User: What chemical problem does this bacterial Roadblock/LC7 family protein pose for a nanobody?

Target: MVPNKNTYTKTGSAELTKILAEMNEKGSFAISVLTDLQGFPIAYATTEGYDPERQAAVVAMVQKTAIQVKNHLGMGQTDEVCLFDEEGCRLVSRTFRVKNYELILALQIPDKHQSYRSLMNHSIKSIQRVWKL

Starting nanobody: EVQLVESGGGLVQPGGSLTLSCAASGFTISDLPMAWYRQAPGKKRELVAGIFSGSTPFYMDSVKGRFTISRDNAKNSVYLQMNSLRAEDTAVYYCATYLAVEGDDGLDVFGLWGQGTLVTVSS

Predicted structure:
């Protein structure tokens, strides 16, 4: 499928942002970012007090580290990285495919008791459904 | 019809400065995240800096404090100010974004890249 539209708008970027915002609301996630493998920020949704710049920088760092660990240990393709701090706050980063793109969904979970996997899976499927190319 | 065109590359001495420009045509950048990537000879293309749709910038550690990204929505352009240049900054610099266009029943999303502008830092 080849893009051949007369109008290039940010309606689709707003739709991706809406998916992330709804996920954050349902899971009480502080911030989420959708990036490519290089860390380019395709979309993000944040709550007050959280900095998308810091999140994007962290996603890039996590991705570099995961590649190094994979190469040193002979592991397969990284599915998920999860980091915990001493207060139970988590940073979760998952890779997934959509069409011919490999993307990263990363989020921060302040509540140590909040589950995330079902909500992330649902949001990834929503992103894949709206992403036609 | 849509394109990004980089300019402003050239030969500069270590410690020097250069300003790269990226002009968009065929679409409006005002609500899009934009980024600069670079590719040194024999190396993979790497992200350098980006700017969110709300004009919040971000930088990779290798350039933080030396490079500044900005956007001018009235000129439909993004800029990269490069200061304190080093030999390892030698690369072809690319401007990039992801365009999301609403189709009949979903999004047509694709990566858009410029042709690149060469920066050479050499004594």
């Amino acid at each position: 499928m080849v893009p051949n539209k007369n109008t290039y708008t940010k309606t689709g970027s707003a739709e991706l942002t809406k998916i992330l915002a709804e996920m954050n609301e349902k899971g009480s996630f502080a911030i989420s970012v959708l990036t490519d493998l290089q860390g380019f920020p395709i979309a993000y949704a944040t709550t007050e007090g959280y900095d998308p710049e810091r999140q994007a920088a962290v996603v890039a760092m996590v991705q570099k580290t995961a590649i190094q660990v994979k190469n040193h240990l002979g592991m397969g393709q990284t599915d998920e990285v999860c980091l915990f701090d001493e207060e139970g706050c988590r940073l979760v980063s998952r890779t997934f495919r959509v069409k011919n793109y490999e993307l990263i969904l990363a989020l921060q979970i302040p509540d140590k008791h909040q589950s995330y996997r079902s909500l992330m899976n649902h949001s990834i499927k929503s992103i894949q459904r709206v992403w036609k190319l | 019809e849509v394109q990004l065109v980089e300019s402003g590359g050239g030969l500069v001495q270590p410690g020097g400065s250069l300003t790269l420009s990226c002009a968009a045509s065929g679409f409006t950048i005002s609500d899009l995240p934009m980024a600069w990537y670079r590719q040194a000879p024999g190396k993979k293309r790497e992200l350098v800096a980006g700017i969110f749709s709300g004009s919040t910038p971000f930088y990779m550690d290798s350039v933080k404090g030396r490079f500044t990204i900005s956007r001018d929505n009235a000129k439909n352009s993004v800029y990269l100010q490069m200061n304190s240049l080093r030999a390892e900054d030698t690369a072809v610099y690319y401007c990039a974004t992801y365009l999301a266009v609403e189709g009949d029943d979903g999004l047509d999303v694709f990566g858009l890249w410029g042709q690149g502008t060469l920066v050479t830092v050499s004594s």

Advisor: The site spreads greasy side chains across loops, strands and helices, with charged groups among them. A binder has to cover the nonpolar surface while leaving those charges either water or a partner. Every structure and outcome here is a computed prediction, unconfirmed by experiment.

Each design makes swaps in the template, the best design so far. Numbering is sequential along each chain and follows no antibody scheme.

User: What does Y98I do in the binder's CDR3?

Advisor: Predicted affinity decreases. Y98 hydrogen-bonds to target D36 and lies against target F40, I42 and Y101, whereas the isoleucine design has no reliable docked arrangement. Isoleucine is greasy but lacks the flat ring and hydroxyl, which probably suit this mixed patch. The template keeps Y98.

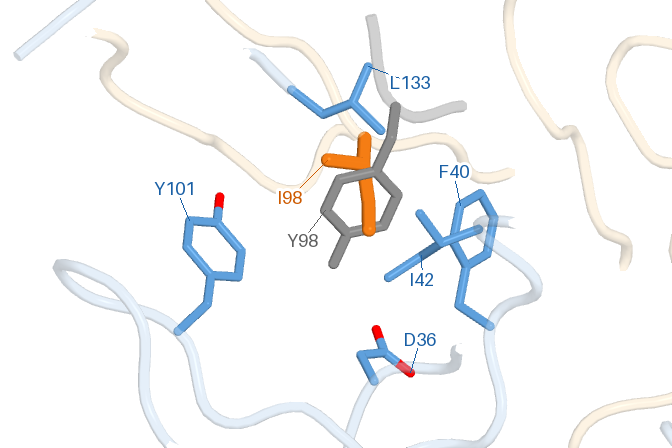
Y98I beside target D36, F40, I42 and Y101, with the old side chain gray, the new one orange and target residues blue. Only one of the repeated predictions is pictured each time, with dashes for its possible hydrogen bonds; a bond that most other predictions lack is treated as absent in the text.

User: And G111R, further along CDR3?

Advisor: It comes out level in the prediction, so the template stands. Arginine keeps glycine's backbone hydrogen bond to target Y101, leans on that residue and forms a salt bridge with target D36. However, binder Y98 loses its hydrogen bond to D36, and binder D105 its salt bridge with target K132, so gains and losses may cancel.

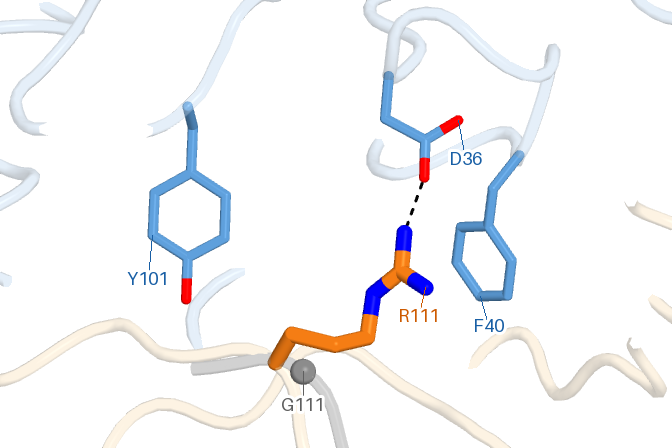
G111R with target D36, F40 and Y101.

User: What about D108E?

Advisor: Predicted affinity is about the same, and D108 stays. Either acid at this CDR3 position touches target L133. The extra length finds no new partner, while a few contacts elsewhere lapse, including that of binder L107 with target L16.

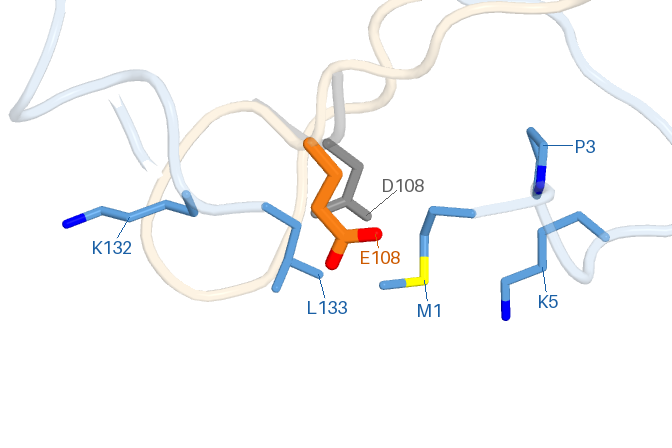
D108E near target K132 and L133.

User: How do V101R and F110T fare together?

Advisor: The prediction is essentially unchanged, and neither is kept. In CDR3, V101 touches target K5 and Y8, while arginine retains only Y8. F110 rests against target P3 and L133, while the smaller threonine merely grazes target Y8 and Y101. A new salt bridge from binder D104 to target K5 may offset the lost packing.

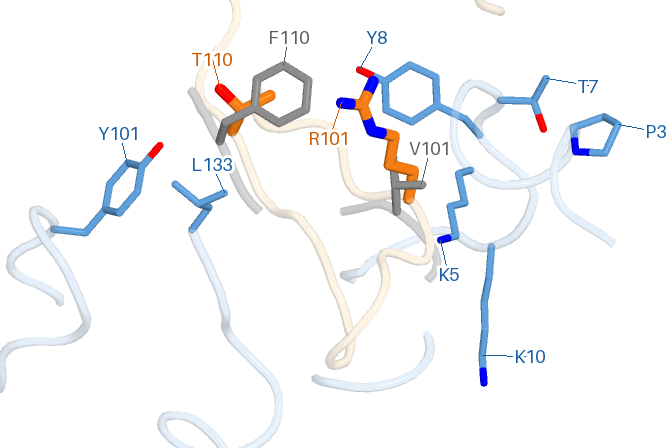
V101R and F110T among target P3, K5, Y8, Y101 and L133.

User: What happens with P57Y and Y59T in CDR2?

Advisor: This design comes out behind in the prediction and is set aside. Neither original residue touches the target consistently, and the variant cannot be placed with confidence, so contacts do not explain the result. The loop's shape may suffer, but neither swap can be singled out.

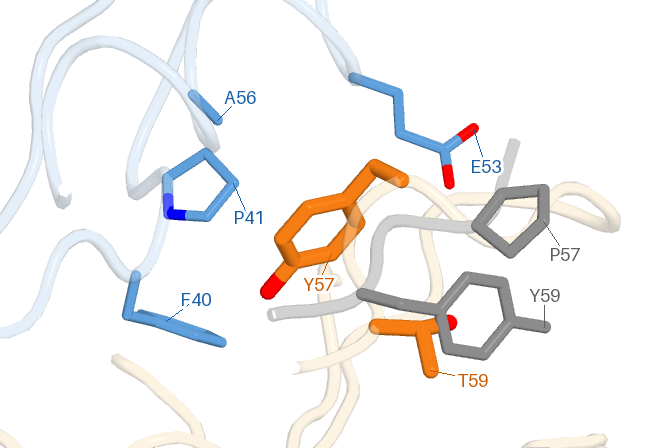
P57Y and Y59T near target F40, P41, E53 and A56.

User: And G111K?

Advisor: Predicted affinity holds steady, so G111 remains. Like arginine, lysine keeps the backbone hydrogen bond to target Y101 and pairs with target D36. Meanwhile binder F27 leaves target Y8, and binder D105 loses its bridge to target K132. A positive charge here seems insufficient by itself.

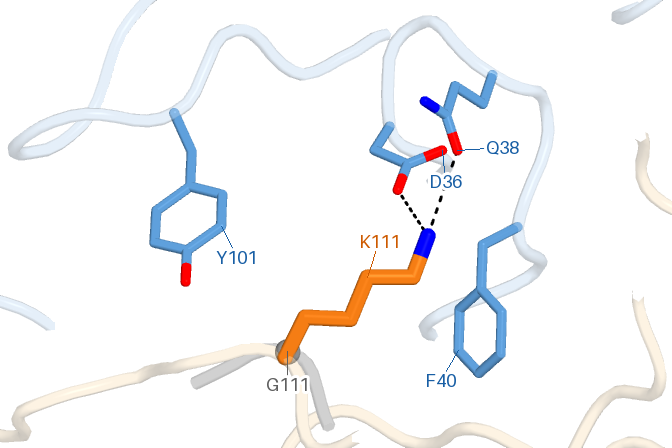
G111K with target D36, Q38, F40 and Y101.

User: What does D105E do?

Advisor: It roughly ties with the template in the prediction and is not adopted. The salt bridge from this CDR3 aspartate to target K132 dwindles to a glancing contact with glutamate. That suggests the pairing contributes little, as is common where water competes for charges.

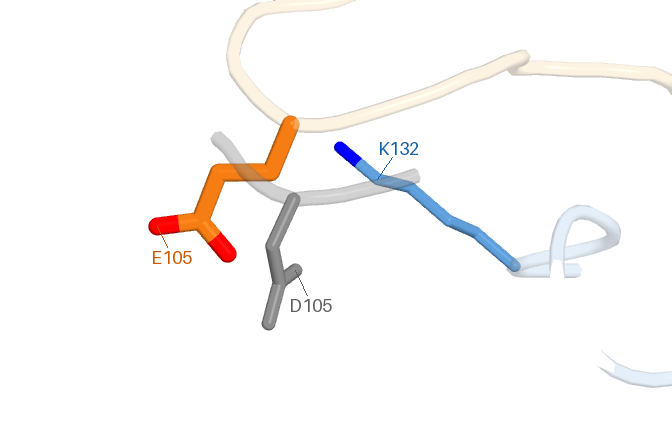
D105E beside target K132.

User: How about S53D with Y98S?

Advisor: Predicted affinity decreases sharply, and the template is unchanged. S53 in CDR2 has no consistent target contact, while serine at 98 removes the ring that meets target F40, I42 and Y101 and is probably too short to reach target D36. No dependable pose emerges. Losing tyrosine is a plausible cause, given Y98I, though the added acid may contribute.

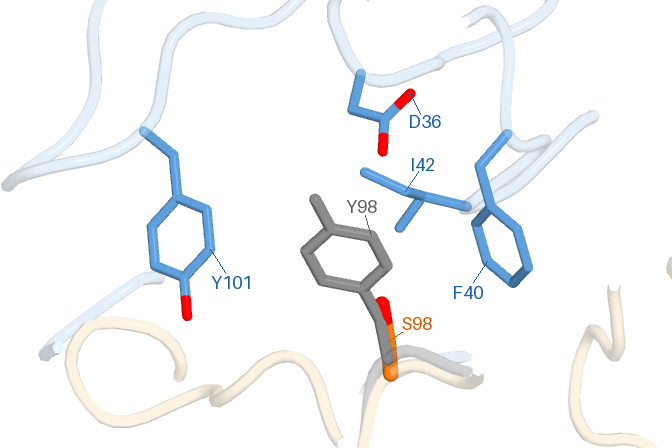
Y98S, laid onto the earlier design's pose, with target D36, F40, I42 and Y101.

User: What follows from A100F in CDR3?

Advisor: Predicted affinity increases, and this design becomes the template. Alanine touches only target G12, whereas phenylalanine also reaches target S13, L16 and I42. The ring probably fills nonpolar space that a methyl group leaves open, outweighing the lost contacts of binder L32 and V101 with target K10 and K5.

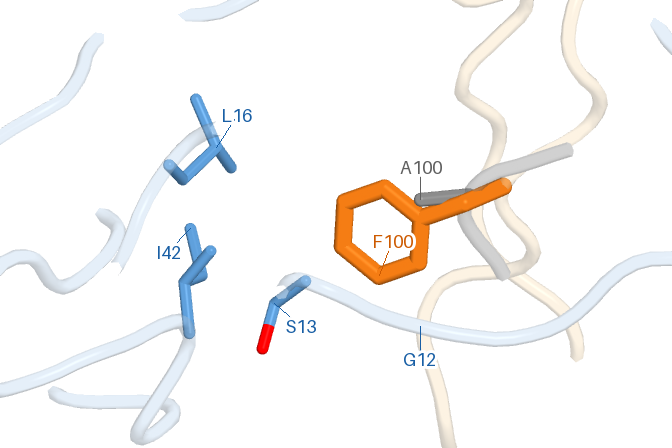
A100F with target G12, S13, L16 and I42.

User: And G26A in CDR1?

Advisor: It is on a par with the new template in the prediction, so G26 stays. Glycine brushes target Y8, and alanine only skims target K5 and Y8. An extra methyl at this edge seems to bury little.

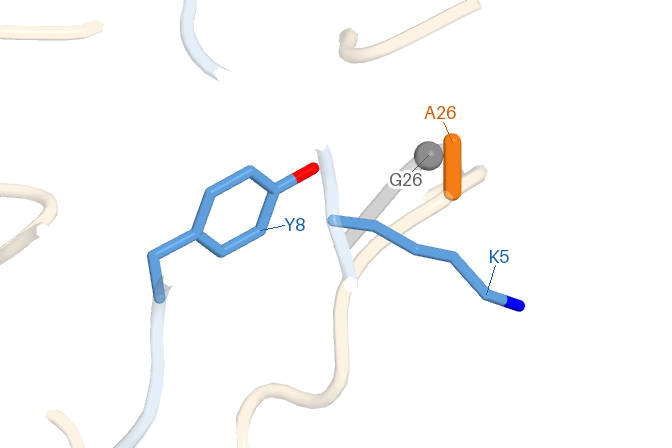
G26A near target K5 and Y8.

User: What do Y59R and F110L do together?

Advisor: Predicted affinity hardly moves, and neither carries forward. In CDR2, arginine turns tyrosine's faint contact with target E53 into a salt bridge and a backbone hydrogen bond. In CDR3, F110 lies against target V2, P3 and Y8 in this template, while leucine only grazes target M1, P3 and Y101. The effects may cancel, or both may be small.

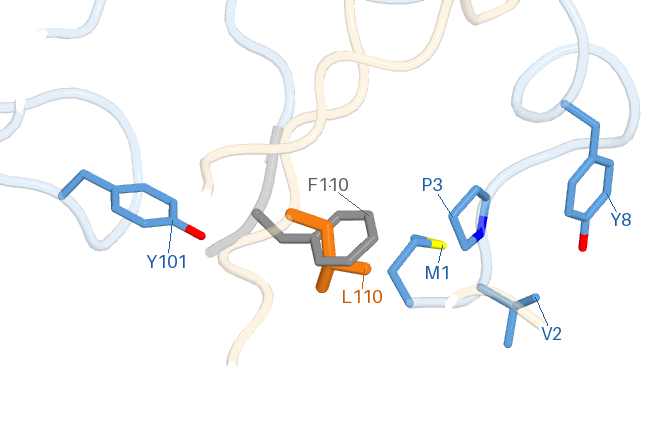
F110L among target M1, V2, P3, Y8 and Y101.

User: How does D31G fare in CDR1?

Advisor: It comes out behind in the prediction, so D31 is retained. Aspartate lightly touches target G12 and S13, and glycine is just as marginal near target K10 and S13. These contacts do not account for the loss, though glycine might loosen the loop.

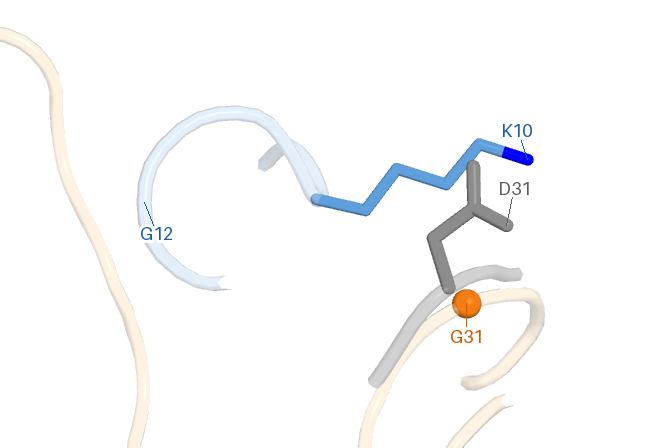
D31G near target K10 and G12.

User: What about G103D in CDR3?

Advisor: Predicted affinity stays much the same, and the template keeps G103. Glycine hardly reaches target K132, while aspartate forms a salt bridge with it. Binder D105 loses its own bridge to that lysine, so the swap appears simply to exchange partners.

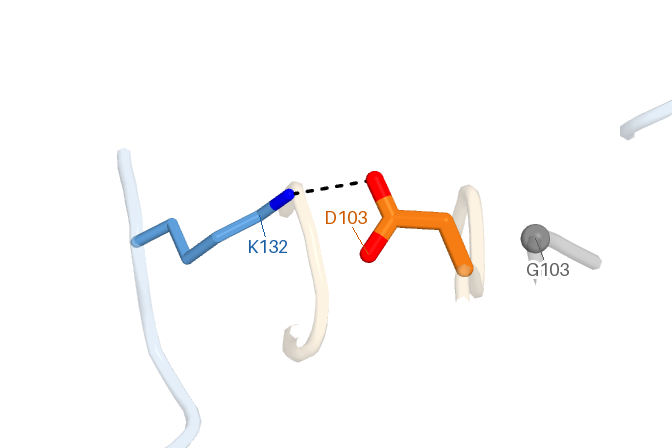
G103D beside target K132, with the old binder laid onto the new pose.

User: And A35W in CDR1?

Advisor: This design comes out far behind in the prediction and is dropped. Alanine sits directly against target F40, and with tryptophan no convincing complex is predicted. The likely reason is crowding, since a space that fits a methyl group may not accept a double ring.

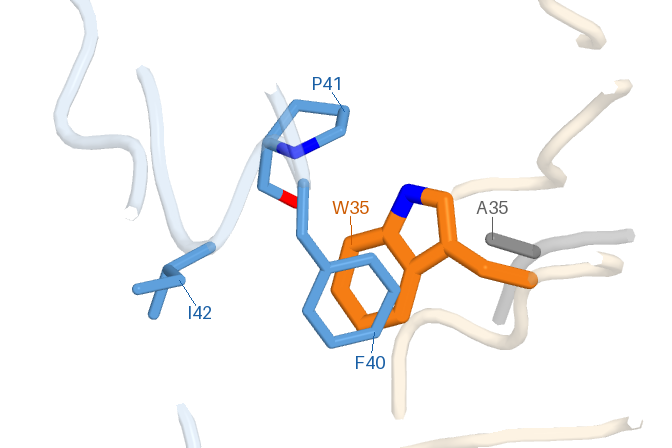
A35W with target F40, P41 and I42.

User: What happens when P33V is combined with G111R?

Advisor: Predicted affinity increases greatly, and both swaps enter the template. In CDR1, proline touches target F40 and I42, while valine meets F40 and P41. Arginine at 111 replaces glycine's backbone hydrogen bond to target Y101 with a salt bridge to target D36. Elsewhere, binder E102 gains a hydrogen bond to the backbone of target A14, and binder L107 reaches target S13.

Valine may preserve a nonpolar fit while freeing the backbone from proline's constraint. G111R alone is neutral, but that comparison lacks F100 and P33V never appears alone, so the credit belongs to the pair.

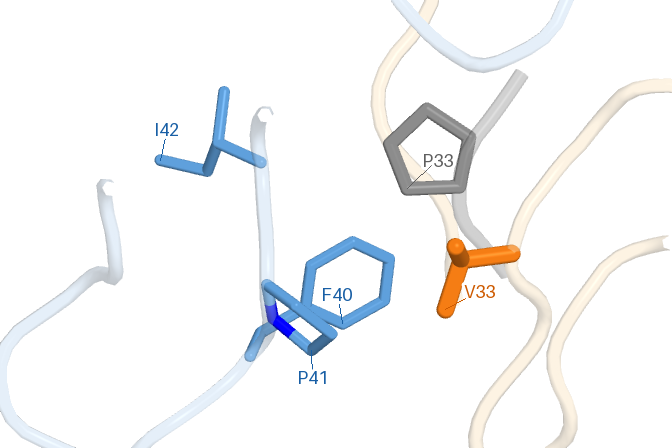
P33V with target F40, P41 and I42.

User: What does G106W do in CDR3?

Advisor: It comes out ahead in the prediction and becomes the template. Glycine only skims target E15, V130 and K132, whereas tryptophan rests against K132, plausibly covering the lysine's hydrocarbon stem. Binder F52 also gains contact with target P52, and binder E102 shifts its packing from target T9 to S13 and A14, so part of the benefit may be indirect.

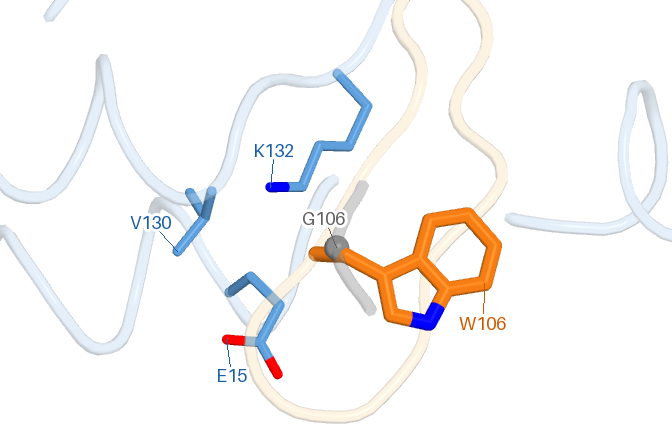
G106W with target E15, V130 and K132.

User: Which design ranks highest overall?

Advisor: The one carrying P33V, A100F, G106W and G111R, which comes out far ahead of the start in the prediction and has a confidently modelled interface.

Its sequence: EVQLVESGGGLVQPGGSLTLSCAASGFTISDLVMAWYRQAPGKKRELVAGIFSGSTPFYMDSVKGRFTISRDNAKNSVYLQMNSLRAEDTAVYYCATYLFVEGDDWLDVFRLWGQGTLVTVSS

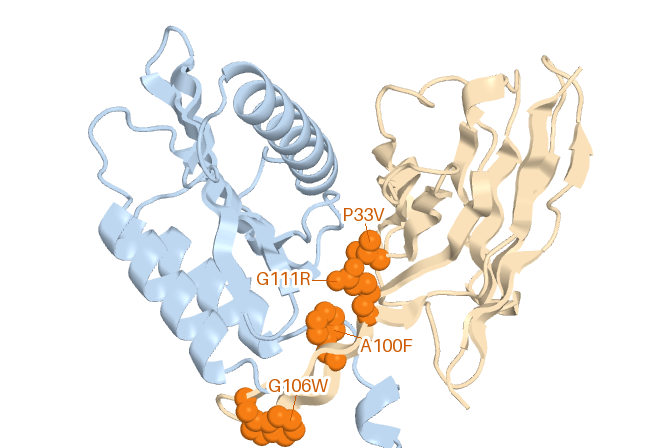
The whole final complex, with the target pale blue, the binder pale orange and the side chains that differ from the start as orange spheres.

User: So what does this target want from a binder?

Advisor: The predictions favor a close nonpolar fit around target F40, P41 and I42. On the binder, that means tyrosine at 98, a small residue at 35 and an aromatic ring at 100, with Y98 and framework Y37 both hydrogen-bonding to target D36. Valine at 33 and arginine at 111 are favored together, although in the final model the arginine lies against target Y101 without its salt bridge.

They also favor covering the target's C-terminal stretch, with a broad ring at binder 106 against target K132 and backbone hydrogen bonds from the nonpolar binder residues L107 and V109. In CDR2, the rings of F52 and F58 cover target P41 and E53.

The predictions argue against replacing binder Y98, putting a bulky ring at 35, placing glycine at 31 or combining P57Y with Y59T. Adding a salt bridge through a single swap brings no clear predicted gain, perhaps because an existing polar contact is lost each time.